Shaping a nanobody to fit a YCII-related domain

How does a binder grip a surface that mixes greasy side chains, acidic groups and exposed backbone? Covering nonpolar atoms is usually rewarding, but a polar group stripped of its water needs a new partner. That is the problem posed by this site on a YCII-related domain-containing protein from Micrococcaceae, where a proline-bearing loop lies among helices and strands.

The target has this sequence: MPQFMISVWHAPGIQQRPTGPYGSEEEMQAAFQAVGEFNEQLQAEGAWVFACGLDAPELASVVDGRREEPRVTQGPLAKSMESMGGFWIVEASGPEQAREIATRASRACGQRVELRPLQG

The starting nanobody has this one: QVQLVESGGGMVQPGGSLRLSCAASGFIFSHAHMSWVRRAPGKGPEWVSTISYLGDSTDYADSVKGRFTISRDNAKNTLYLQMNSLKPEDTALYYCAKRNGYTVPPKYYWGQGTQVTVSS

This is the structural model for those sequences.
Amino acid sequence: MPQFMISVWHAPGIQQRPTGPYGSEEEMQAAFQAVGEFNEQLQAEGAWVFACGLDAPELASVVDGRREEPRVTQGPLAKSMESMGGFWIVEASGPEQAREIATRASRACGQRVELRPLQG
Amino acid sequence: QVQLVESGGGMVQPGGSLRLSCAASGFIFSHAHMSWVRRAPGKGPEWVSTISYLGDSTDYADSVKGRFTISRDNAKNTLYLQMNSLKPEDTALYYCAKRNGYTVPPKYYWGQGTQVTVSS
């Protein structure tokens, strides 16, 4: 069955905020509740594969091992750009079902999401 | 493997002060936003305060603003809550909480709690 990544992206600095993209603790907790319910729906539908949140991109490092001496620099790969904050991997019968799942994900977290098919 | 151990609770008269501590291990403490949450007798969990992973941003529930101060020492992997001007309604089991992300999937890790009792 085809697999898709549904990912949430944030502008620089957003994940350094304790409430992230949300305006308050209350708003964030409501989103957490909605995401939890969405995750349960995915599992009940057999669409759940994996999901994970990522630490702030300011805590990332860029590792370049293409030469004998590897280079490591602090921060996200594309500076001053949006960075991935978290993702789901889902199974869906095709693009139409995947877009329906991504729509529910977007509504639950209150954020835009990127839907991208896995090469699988 | 996330471990959070709260301490510093006790019995105190109204108007008194206590300082709670939370020793953290099993994760990179300096990468995580941290919260205090409390549970009064017969009630559900109530968010008290949150501090960003850098320690440069804090937020508080309205019921504790101006009386409580959250802080962290990233070198000692320790979270603190300074509680001043304590009231009987502050009586609760206080939990240290690690934020595992606020986008996808949300998850909190909790300690066992430390009891704070405010009574004459």

Every verdict on binding comes from assessing a predicted complex, so structures and outcomes alike are computed, not measured. Numbering runs sequentially along each chain and follows no antibody scheme. All mutations are in the binder, and each mutant is compared with its parent, the best design so far.

Is Y53V a favourable change for binding the target? No, it is predicted to be highly unfavourable, and the parent stays. In CDR2, the binder's Y53 rests against the target's Q16, A56 and L59. With valine there, the complex cannot be modelled reliably, so we have no new contacts to inspect. A short, branched side chain probably cannot span the patch that the ring covers.

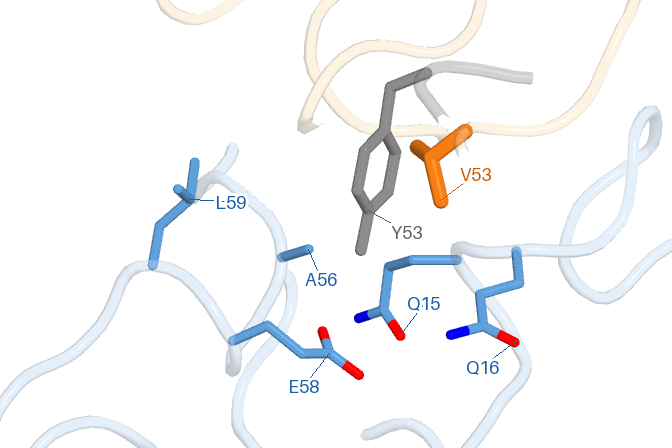
Y53V is shown with the old side chain in gray, the new one in orange, and target residues including Q16, A56 and L59 in blue. Throughout, dashed lines are the polar contacts of just the one model drawn; the text goes by what most predictions agree on, which may be fewer bonds.

How does binding shift, if at all, with S52N/Y108E? It shifts upward in the prediction, and this mutant becomes the parent. In CDR2, N52 keeps serine's contact with the target's P18 and adds a hydrogen bond to the backbone of Q16. In CDR3, E108 gives up tyrosine's hydrogen bond to the target's Q29 and only grazes Q29 and F32. Elsewhere, the binder's Y53 gains a hydrogen bond to target Q16, and its Y102 bonds to the backbone of target R17 and P18. This richer network may explain the gain, though neither mutation can take the credit alone.

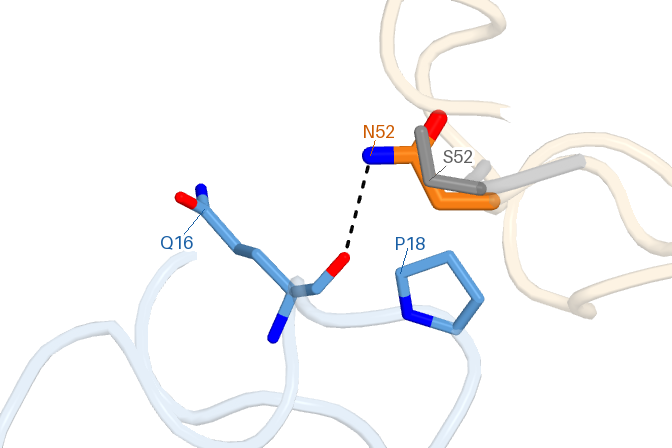
S52N is shown beside the target's Q16 and P18.

In which direction does D59S push binding? Downward, by prediction, so the parent keeps its aspartate. This CDR2 residue only skims the target's P18 and T19, and serine skims P18 alone. The binder's H33 also loses contact with P18, so the cost may be indirect.

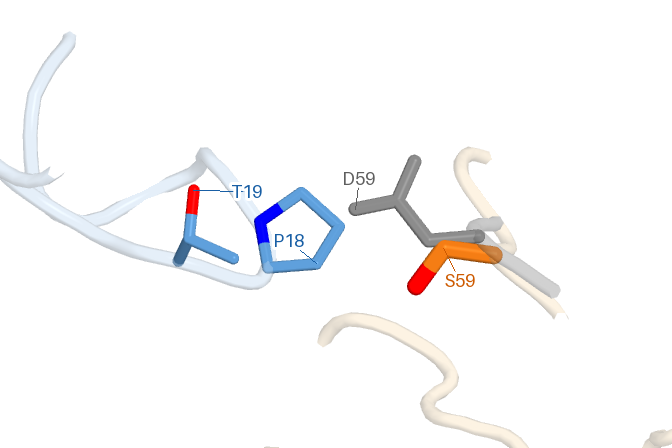
D59S is shown with the target's P18 and T19.

What's the verdict on Y102F? Favourable: predicted binding improves, and the mutation is carried forward. The CDR3 tyrosine touches the target's Q15, P18 through P21, M28 and F32, and hydrogen-bonds to the backbone of R17 and P18. Phenylalanine lacks those bonds but still lies along P18 through P21 and against M28. A shorter contact list does not explain a gain; perhaps burying the hydroxyl costs more than its bonds repay.

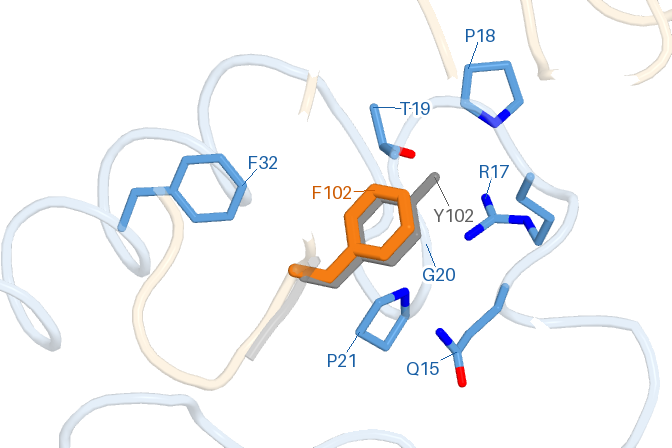
Y102F is shown with the target's Q15, R17 through P21, and F32.

Is N52D/F102M a change for the better? No, modelled binding is far weaker, and both mutations are dropped. D52 loses the bond to the target's Q16 backbone, plausibly because aspartate cannot donate a hydrogen bond as asparagine can. M102 only brushes the target's P18, Y22, M28 and F32, whereas the ring sits snugly on the loop. The binder's H33 and Y53 also lose hydrogen bonds, to target R17 and Q16 respectively. Either mutation, or both, could be responsible.

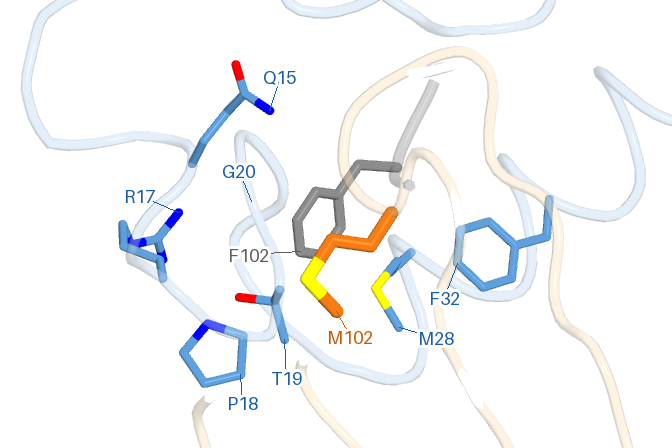
F102M is shown among target residues including P18, G20, M28 and F32.

Does binding shift with H31I? It shifts sharply downward in the prediction, so histidine stays. Both side chains at this CDR1 position touch the target's L59, and the binder's H33 loses contact with target P18, which hardly explains so large a fall. The target's acidic D55 is nearby, and it may be poorly served by a purely nonpolar neighbour.

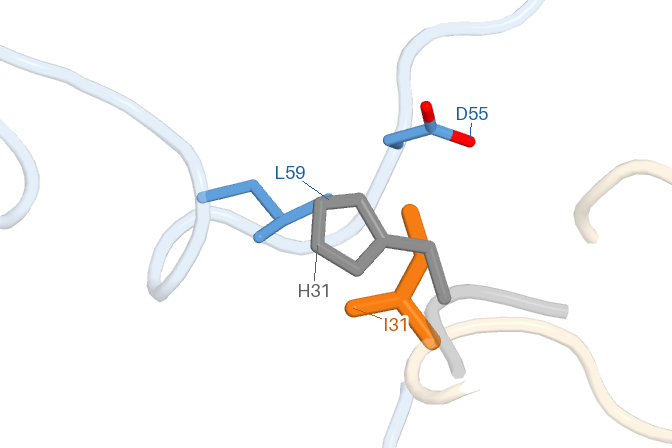
H31I is shown beside the target's D55 and L59.

Which way does T103D push binding? Nowhere much; the prediction stays about level, and the parent is kept. The CDR3 threonine touches the target's V8 and C109, while aspartate touches V8, H10 and G85 and hydrogen-bonds to H10. Meanwhile the binder's P105 and P106 lose their respective contacts with target C52 and V35, so gains and losses may cancel.

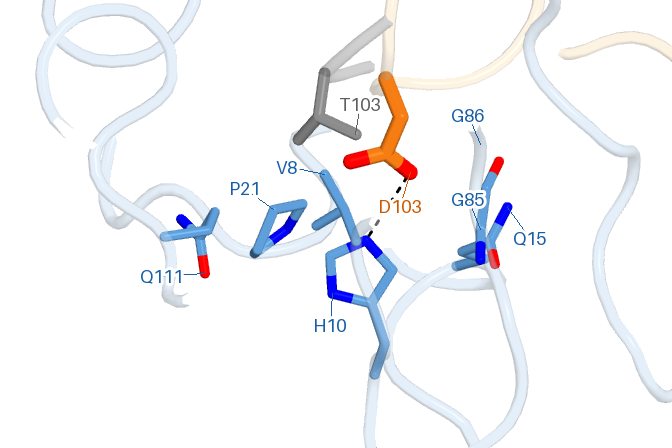
T103D is shown with target residues including V8, H10 and G85.

What's the verdict on N52G/V104G? Unfavourable, with weaker binding expected, and the pair is set aside. G52 loses the hydrogen bond to the target's Q16 backbone and scarcely reaches P18. In CDR3, V104 nestles against the target's strand residues A51, F87 and W88, whereas glycine offers only a bond from its backbone to target N39. Fresh contacts from the binder's H33 to target R17 and from its T103 to target G86 apparently do not make up for the missing side chains.

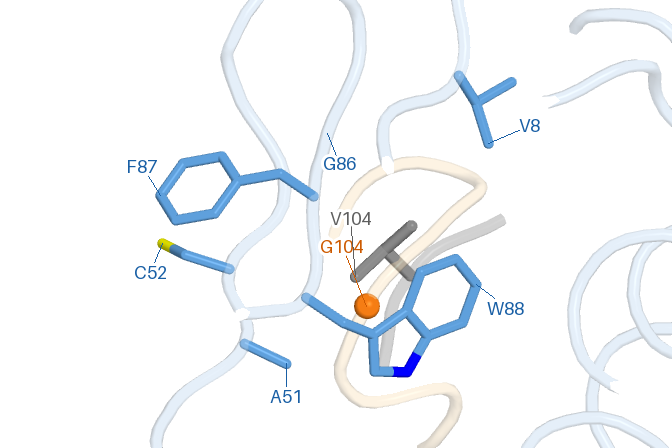
V104G is shown with target residues including A51, F87 and W88.

Would S57A help the binder? It is predicted to be neutral, neither helpful nor harmful, and serine is retained. Both residues at this CDR2 position lean on the target's P18, which suggests that the hydroxyl adds little to the contact.

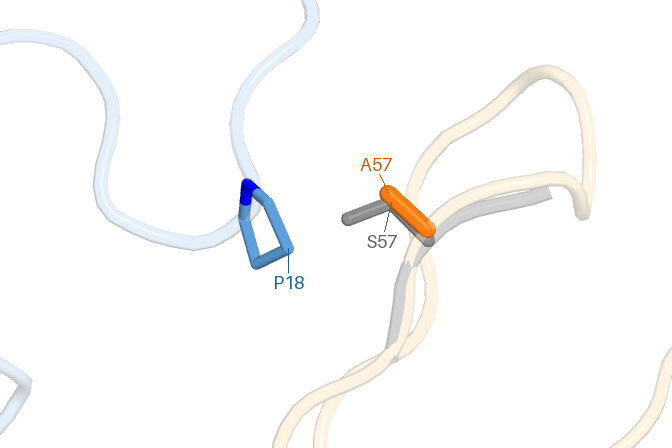
S57A is shown next to the target's P18.

How does binding move, if at all, with D59Y/G101D? Computed binding moves far downward, and the parent stands. Tyrosine at 59 touches the target's P18, as aspartate does in the current parent. In CDR3, G101 grazes the target's F32, and D101 grazes Q15 and F32. The binder's S57 loses contact with P18. These small changes leave the drop largely unexplained, though added bulk, an unpartnered charge or the loss of glycine's backbone freedom could contribute.

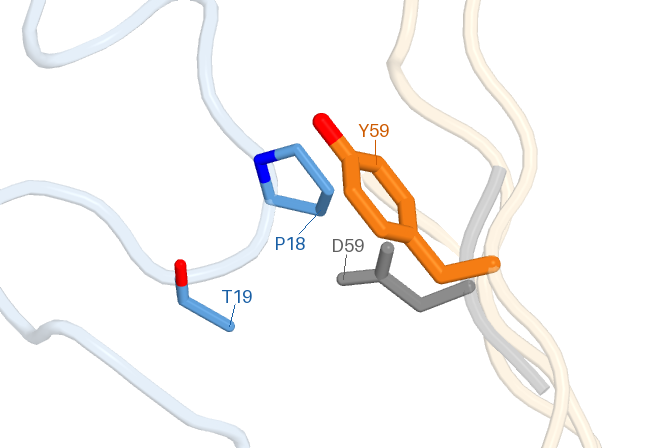
D59Y is shown with the target's P18 and T19.

In which direction does H33L/T103M push binding? Downward in the model, so neither mutation is kept. In CDR1, H33 hydrogen-bonds to the backbone of the target's Q15 and R17 and touches Q16 and P18. Leucine, with no polar side-chain atoms, retains only P18. M103 keeps the target's V8 and C109 and adds G86, but the binder's V104, P105 and P106 lose target F87, C52 and V35 respectively. The lost bonds and the disturbed CDR3 are both plausible causes.

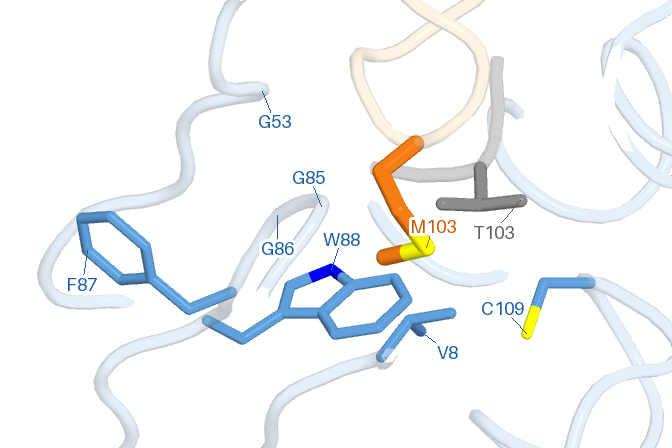
T103M is shown with target residues including V8, G86 and C109.

What should we make of R99H? It is very unfavourable, with much weaker predicted binding, and arginine stays. From CDR3, R99 forms a salt bridge with the target's E25, hydrogen-bonds to the P18 backbone and lies against M28. Histidine makes only glancing contact with M28 and F32. Being shorter and mostly uncharged, it seems unable to link the target's loop and helix in the same way.

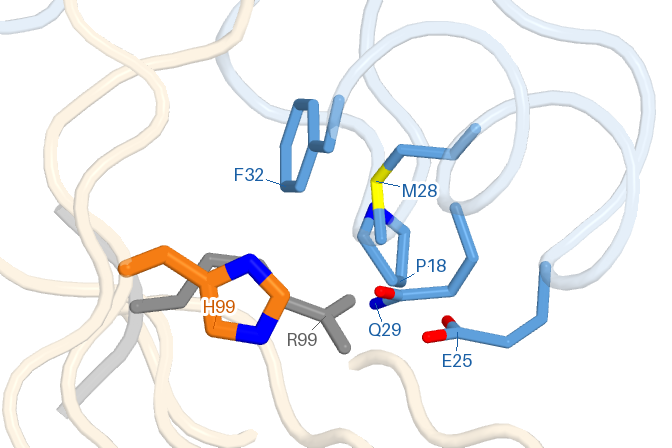
R99H is shown with target residues including P18, E25 and M28.

Is P105A a favourable change? Yes, binding is predicted to improve, and this mutant becomes the parent. The CDR3 proline touches the target's A51 and C52, while alanine merely brushes N39. However, the binder's neighbouring V104 gains a hydrogen bond from its backbone to target N39, even as binder H33 loses contact with target P18. Removing proline's constraint may let CDR3 settle more comfortably.

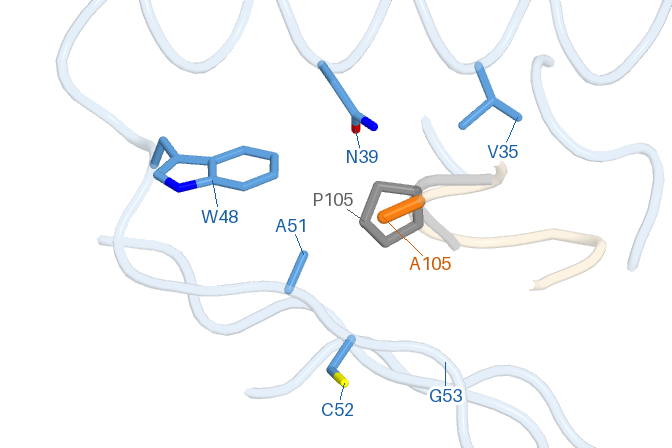
P105A is shown with target residues including N39, A51 and C52.

How does binding shift, if at all, with H31N? It doesn't shift appreciably in the prediction, so the parent keeps histidine. In this parent, H31 hydrogen-bonds to the target's D55 and touches L59, and asparagine does both as well. Set beside the isoleucine result, this suggests that hydrogen bonding matters more here than the ring.

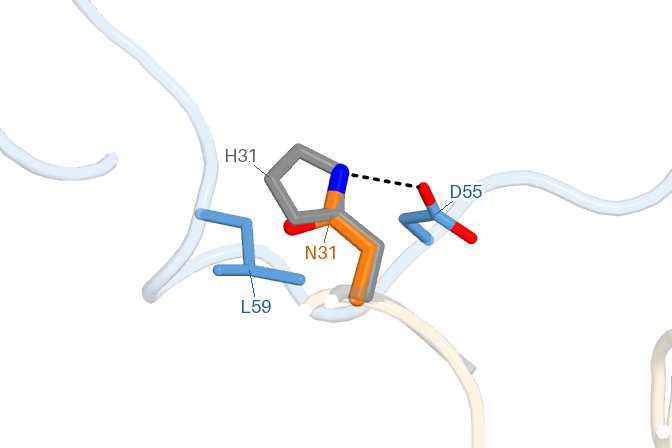
H31N is shown beside the target's D55 and L59.

Where does N52G/Y53F push binding? Steeply downward, as computed, and the parent is unchanged. G52 loses the bond to the target's Q16 backbone and most of its contact with P18. F53 still covers the target's Q16, A56 and L59, but has no hydroxyl to bond with Q16. The lost polar hold on Q16 is a likely cause, although we cannot divide the blame between the mutations.

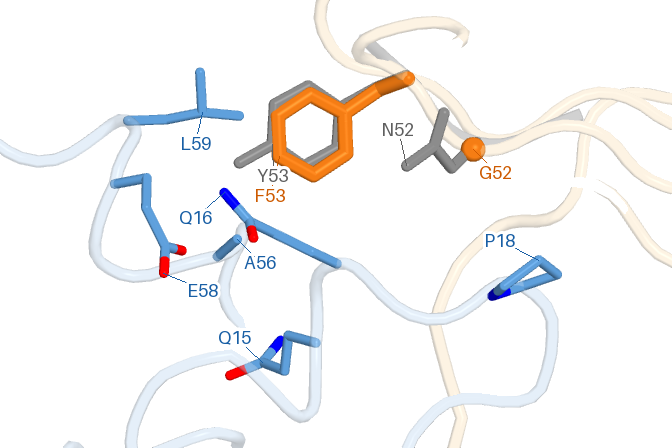
Y53F and N52G are shown with target residues including Q16, P18, A56 and L59.

What's the verdict on Y53L? Strongly unfavourable, with far weaker binding expected, so tyrosine remains. Leucine touches the target's Q16 but loses the hydrogen bond to it, along with the contacts to A56 and L59. The binder's D59 also slips off target P18. Taken with valine and phenylalanine, this suggests that the position uses tyrosine's reach and possibly its hydroxyl too.

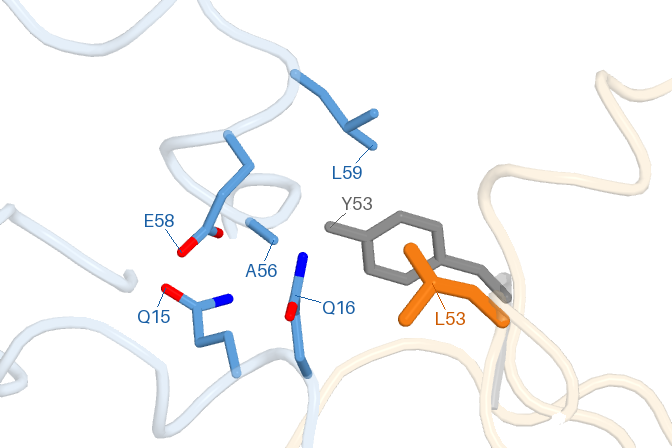
Y53L is shown with target residues including Q16, A56 and L59.

The best design overall is therefore S52N/Y102F/P105A/Y108E. It is predicted to bind far better than the starting nanobody, and its interface is modelled with confidence.

Its sequence is: QVQLVESGGGMVQPGGSLRLSCAASGFIFSHAHMSWVRRAPGKGPEWVSTINYLGDSTDYADSVKGRFTISRDNAKNTLYLQMNSLKPEDTALYYCAKRNGFTVAPKEYWGQGTQVTVSS

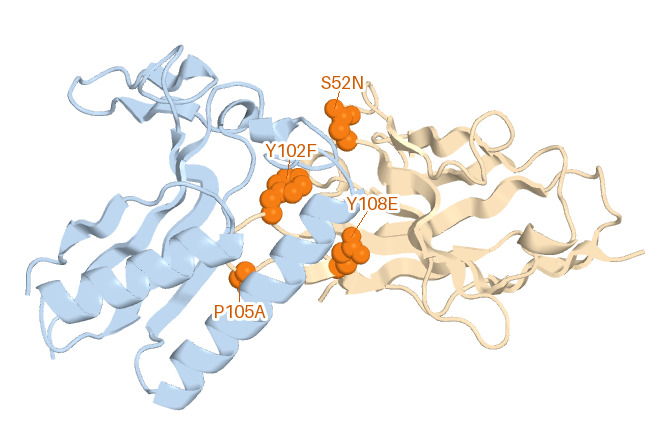
The whole final complex is shown with the target in pale blue, the binder in pale orange, and the side chains that differ from the start as orange spheres.

What, then, does this target want from a binder? Along the target's Q15 to P18, the predictions favour side chains that can hydrogen-bond to backbone: the binder's H33, N52 and R99, with the arginine also pairing with target E25. They favour tyrosine at binder position 53, bonding to target Q16 while reaching A56 and L59, and a polar residue such as histidine or asparagine at 31, facing target D55.

In CDR3, they favour phenylalanine at 102 against the target's P18 to P21 loop, and alanine over proline at 105, with the binder's V104 covering the hydrophobic strand surface. There is some latitude at 57, which accepts alanine, and at 103, which accepts aspartate. The binder's E108 is a less certain lesson, since it arrives together with N52 and ends up near the like charge of target E25.

The predictions argue against aliphatic replacements at 53, isoleucine at 31, serine at 59 and histidine at 99. On the weaker evidence of paired mutations, they also discourage removing the hydrogen-bond donors at 33 and 52, the ring at 102 or the side chain at 104, and combining tyrosine at 59 with aspartate at 101.